# Mutating a nanobody against TorD

The target is a protein from Enterobacterales annotated as the cytoplasmic chaperone TorD, possibly a single domain of it. Its site combines helical surfaces with adjoining loops.

Target sequence: MGKPMTTELSALKEAIALAGSQSELARRISKLTCTNVKQQQVWNWVNRSQKTPSKHVIAIESVTGVSRSKLRPDLYPS

Starting nanobody: QVQLVESGGGLVQAGDSLTLSCAASGRTSSIVRLGWFRQHPGKEREFVASIFASVDVTYYADSVKGRFTISRDDVKNMVYLQMNSLKPEDTAVYYCAAFVIISTGRPPEFEEYWGQGTQVTVSS

Residues are numbered sequentially along each chain, without an antibody numbering scheme. All structures and effects come from computation, not experiment. Each trial mutated the baseline, meaning the best design up to that point.

## Trial 1: R33W

Taken alone, the R33W variant was predicted to bind less tightly than the baseline. In CDR1, R33 had hydrogen-bonded to the backbone of target L32, and the variant had no reliable pose. Tryptophan's rigid ring probably could not reproduce the reach of arginine's flexible, polar side chain.

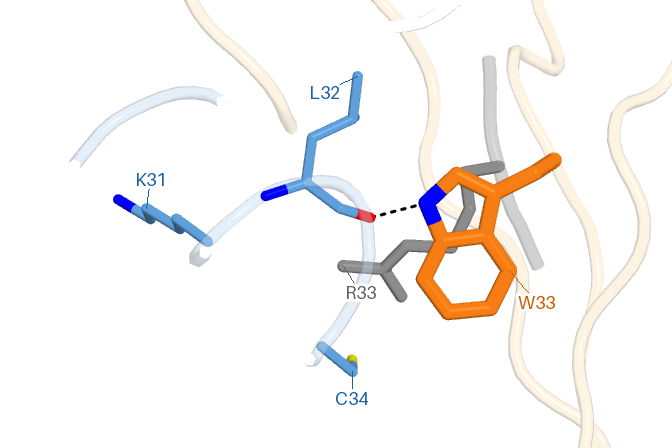
R33W near target K31, L32 and C34, with the old side chain gray, the new one orange and target residues blue. Here and below, any dashes link polar atoms that lie close in one sampled model; the text follows the consensus of the predictions, so the two can differ.

## Trial 2: R106S

For R106S, we'd expect much weaker binding than the baseline's. This CDR3 arginine had formed a salt bridge with target E14, lain against L18 and G65, and hydrogen-bonded to the G65 backbone. The variant's placement was uncertain, perhaps because serine is too short to span that surface.

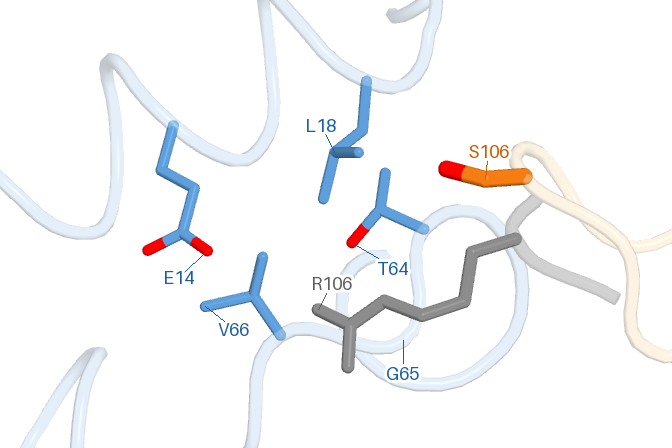
R106S near target E14, L18 and G65.

## Trial 3: P108A

Introducing P108A into CDR3 greatly raised predicted affinity, making this the new baseline. Alanine kept proline's backbone hydrogen bond to target R28, traded packing on T64 for V63, and added a backbone-to-backbone hydrogen bond with V63. Unlike proline, alanine has a backbone NH to donate, a likely reason for the gain.

Nearby, binder R106 bonded to the target's T64 backbone, P107 met V63, and E109 paired with R28. The design improved despite losing R106's salt bridge to target E14 and F110's contact with V63.

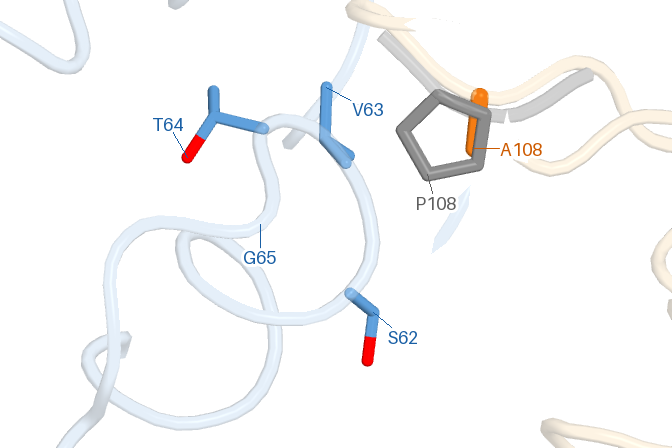
P108A near target V63 and T64.

## Trial 4: S29D

With S29D, the modelled interaction was essentially undisturbed. Neither serine nor aspartate at this CDR1 position touched the target consistently, so the added charge apparently had no partner. The baseline stayed.

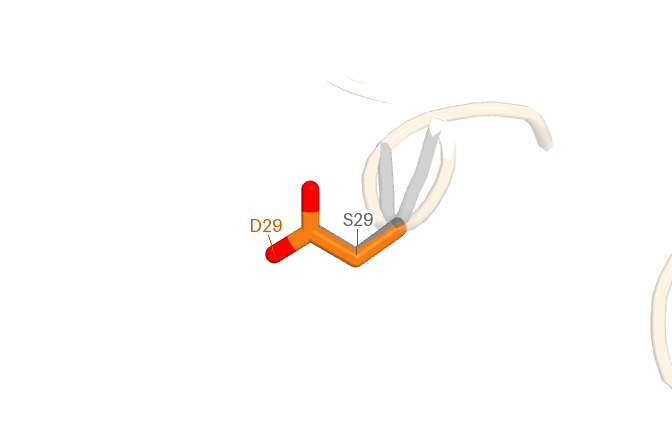
S29D, with no target residue close enough to draw.

## Trial 5: Y59L

Once Y59L was in the sequence, predicted affinity was far lower. In CDR2, Y59 had rested on target T33 and T35 and hydrogen-bonded to the K55 backbone. Leucine lacks both the ring and the hydroxyl, which may explain why no dependable pose emerged.

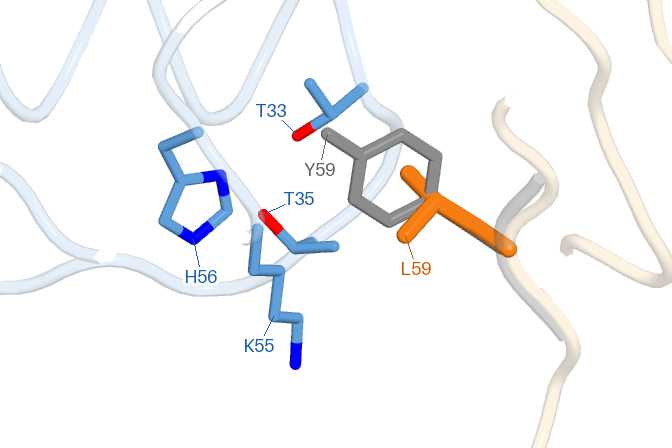
Y59L, overlaid on the earlier pose, near target T33, T35 and K55.

## Trial 6: S50L

On its own, the S50L variant was predicted to bind more tightly than the baseline, which it replaced. This CDR2 serine had only grazed target T33, whereas leucine packed against T33 and C34, plausibly filling spare room with nonpolar surface. Binder V57 also gained contact with target I58, and Y59 a hydrogen bond to H56, although E109 lost its salt bridge to R28.

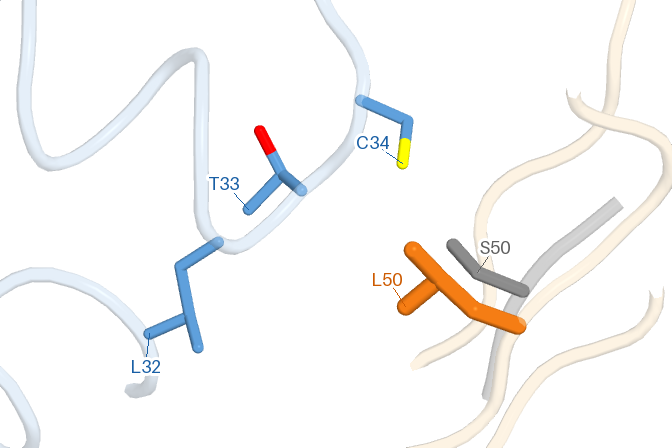
S50L near target T33 and C34.

## Trial 7: V57N/R106Y/P107I

For V57N/R106Y/P107I, we'd expect binding far below the baseline's. Binder V57 had touched target I58, R106 had touched L18, and P107 had lain against A19, R28 and V63. The variant could not be placed reliably. Added polarity beside target I58 or a reshaped CDR3 could be responsible, but the effects were inseparable.

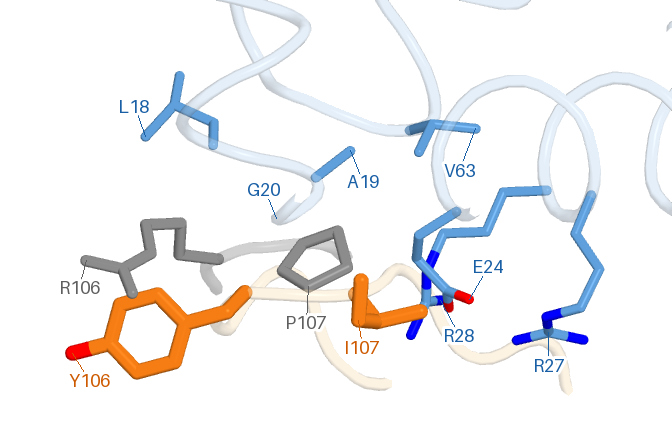
R106Y and P107I, overlaid on the earlier pose, near target L18, A19, R28 and V63.

## Trial 8: R33L

Introducing R33L sharply lowered predicted affinity. R33 had both packed against target L32 and hydrogen-bonded to its backbone, and the leucine variant found no convincing pose. Together with R33W, this suggested that hydrophobic bulk cannot replace a long hydrogen-bond donor here.

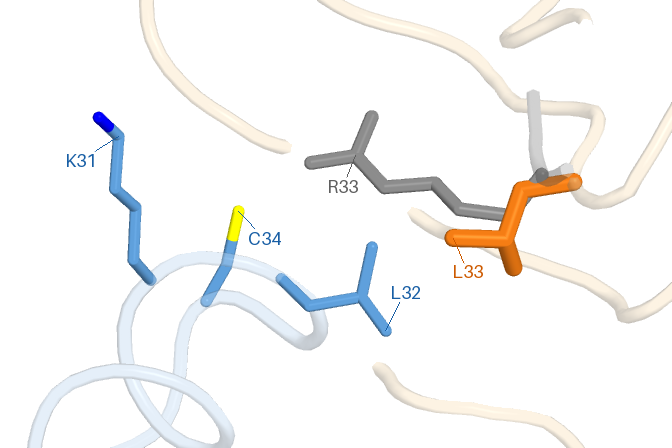
R33L near target K31, L32 and C34.

## Trial 9: F52L/Y59L/R106G

Due to F52L/Y59L/R106G, the modelled interaction was severely undermined. CDR2's F52 had covered target L32, T33, I58 and A59, while binder Y59 had engaged T33, T35, K55 and H56, and R106 had met L18. All three side chains shrank, and the pose became uncertain. Y59L had already been damaging alone, so this revealed little about the others.

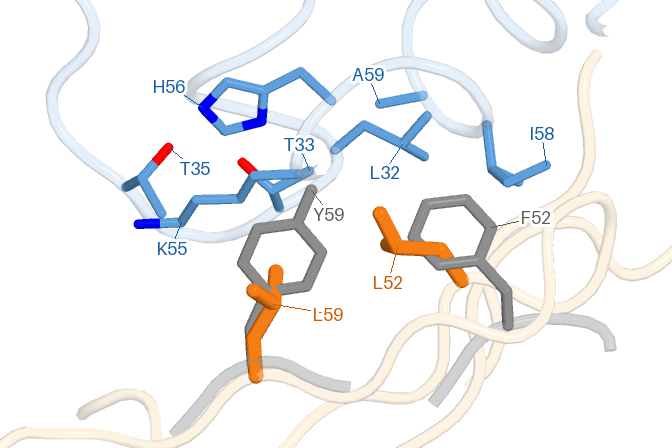
Y59L and F52L, overlaid on the earlier pose, near target L32, T33, K55, H56 and I58.

## Trial 10: A53V

With A53V in place, predicted affinity was much lower, and no trustworthy pose remained. CDR2's A53 had made no consistent target contact, so contacts did not explain the loss. Branched valine may have distorted the loop beside binder F52.

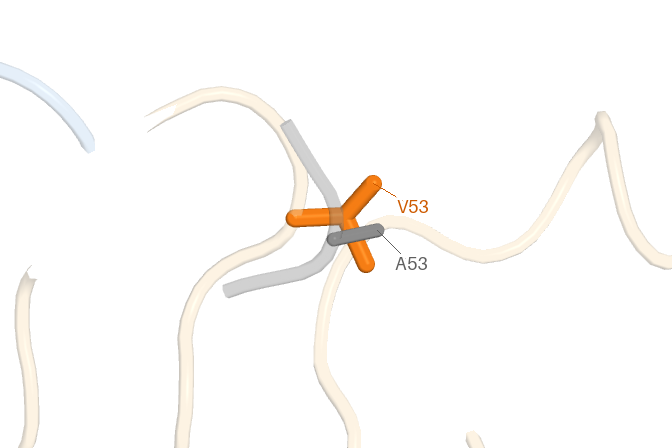
A53V, overlaid on the earlier pose, with no target residue close enough to draw.

## Trial 11: F52D/P107E/F110N

The F52D/P107E/F110N variant was expected to bind far less tightly than the baseline. Binder F52 had covered the target's L32/I58 patch, while in CDR3, P107 and F110 had both met target V63. The variant had no clear placement. Charged and polar groups probably suited these nonpolar surfaces poorly, though no single mutation could be blamed.

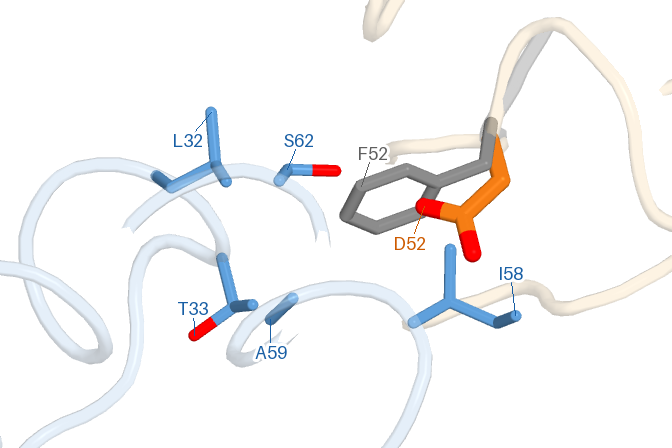
F52D, overlaid on the earlier pose, near target L32, I58 and A59.

## Trial 12: S54Y

For S54Y, we'd expect a large drop in binding from the baseline. CDR2's S54 had only brushed target R68, and the tyrosine variant lacked a reliable pose. Such a faint contact explained little, but the ring may have crowded the interface edge.

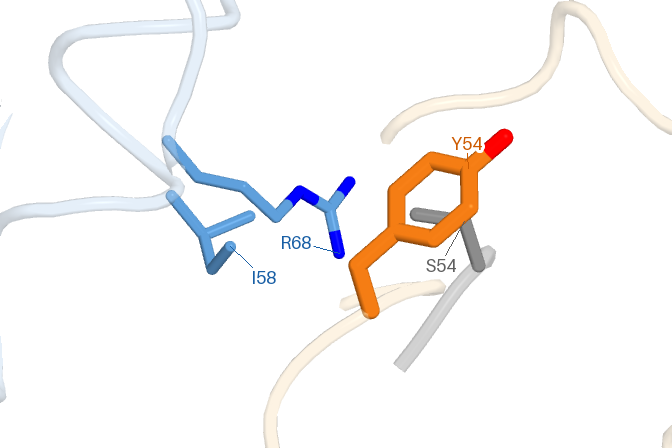
S54Y near target I58 and R68.

## Trial 13: L50P/F99I/R106S

Introducing L50P/F99I/R106S greatly reduced predicted affinity and left the pose unresolved. Binder L50 had contacted target T33 and C34, CDR3's F99 had contacted K31 and L32, and R106 had contacted L18. Proline may have disrupted the strand at position 50, and R106S had been harmful earlier, so F99I's effect remained unknown.

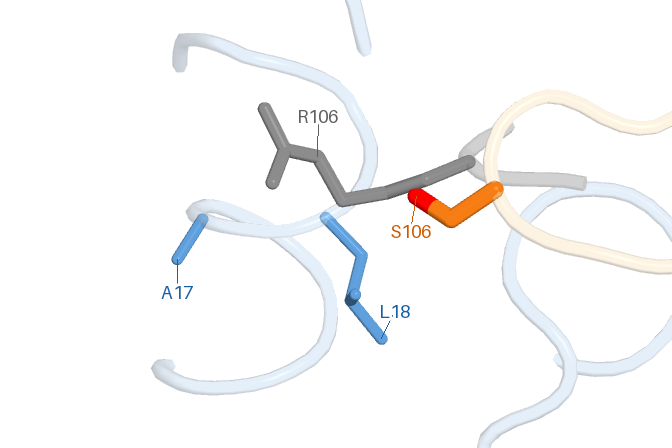
R106S, overlaid on the earlier pose, near target A17 and L18.

## Trial 14: L34R

L34R left the modelled interaction about the same. Neither residue at this CDR1 position made lasting target contact, which probably explains why so different a side chain mattered little. The baseline kept L34.

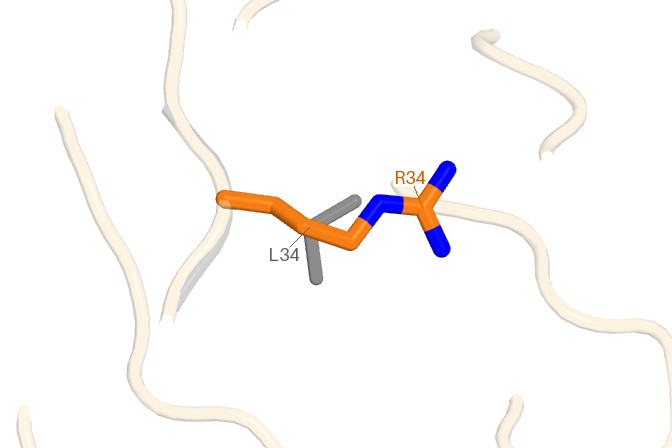
L34R, with no target residue close enough to draw.

## Trial 15: S29D/F99L/V100T

Once S29D/F99L/V100T was in the sequence, predicted affinity was higher, and all three mutations entered the baseline. Binder L99 kept phenylalanine's contact with target L32 but not K31, while positions 29 and 100 stayed out of steady contact. Binder E109 regained its salt bridge to target R28, and F110 reached L32. The smaller leucine may have let CDR3 settle, but neither F99L nor V100T was tested alone, and S29D had earlier been neutral.

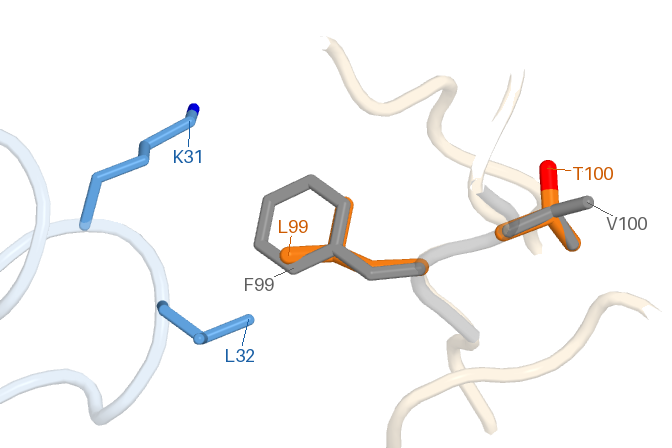
F99L and V100T near target K31 and L32.

## Trial 16: F110N

Taken alone, the F110N variant was predicted to bind much less tightly than the baseline. F110 had packed against target L32 and V63, but asparagine held no stable contact. Binder A108 also lost its hydrogen bonds to target R28 and V63, and R106 left L18, suggesting that the ring had anchored this stretch of CDR3.

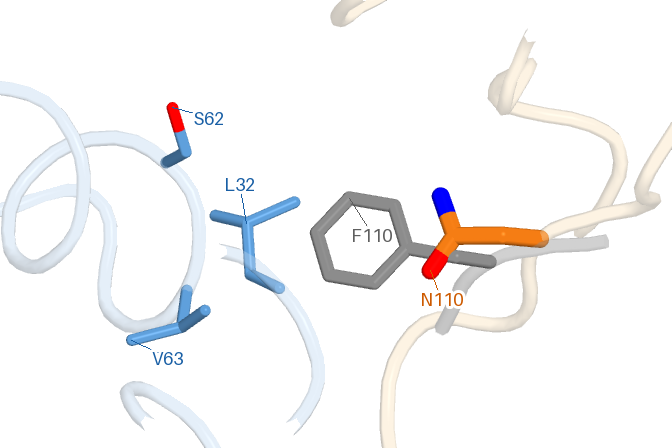
F110N near target L32, S62 and V63.

## The final design

The best design came from trial 15 and carried S29D/S50L/F99L/V100T/P108A. It had a confidently modelled interface and was predicted to bind far better than the starting nanobody.

Final sequence: QVQLVESGGGLVQAGDSLTLSCAASGRTDSIVRLGWFRQHPGKEREFVALIFASVDVTYYADSVKGRFTISRDDVKNMVYLQMNSLKPEDTAVYYCAALTIISTGRPAEFEEYWGQGTQVTVSS

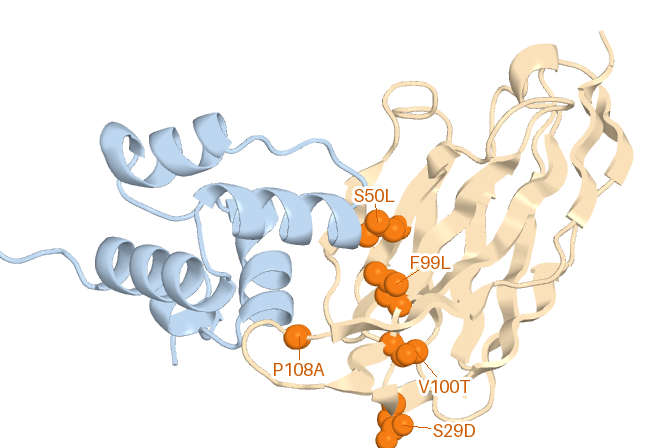
The final complex, with the target pale blue, the binder pale orange and side chains that differ from the start as orange spheres.

## What this target wants

The predictions favored nonpolar coverage of target L32, I58 and V63, supplied by binder F52, V55, V57, L99, P107 and F110. Leucine at binder position 50 suited target T33 and C34, alongside framework F37 and F47.

They also favored hydrogen bonds to the target backbone: from a long donor at binder position 33 to K31 and L32, from tyrosine at 59 to K55, and from a free backbone NH at 108 to V63. Binder R106 was best kept long, against target L18. Binder E109 and E112 complemented target R28 and K31, though neither was tested directly.

The predictions argued against hydrophobic replacements for binder R33, shortening Y59 or R106, a small polar residue at 110, and extra bulk at 53 or 54.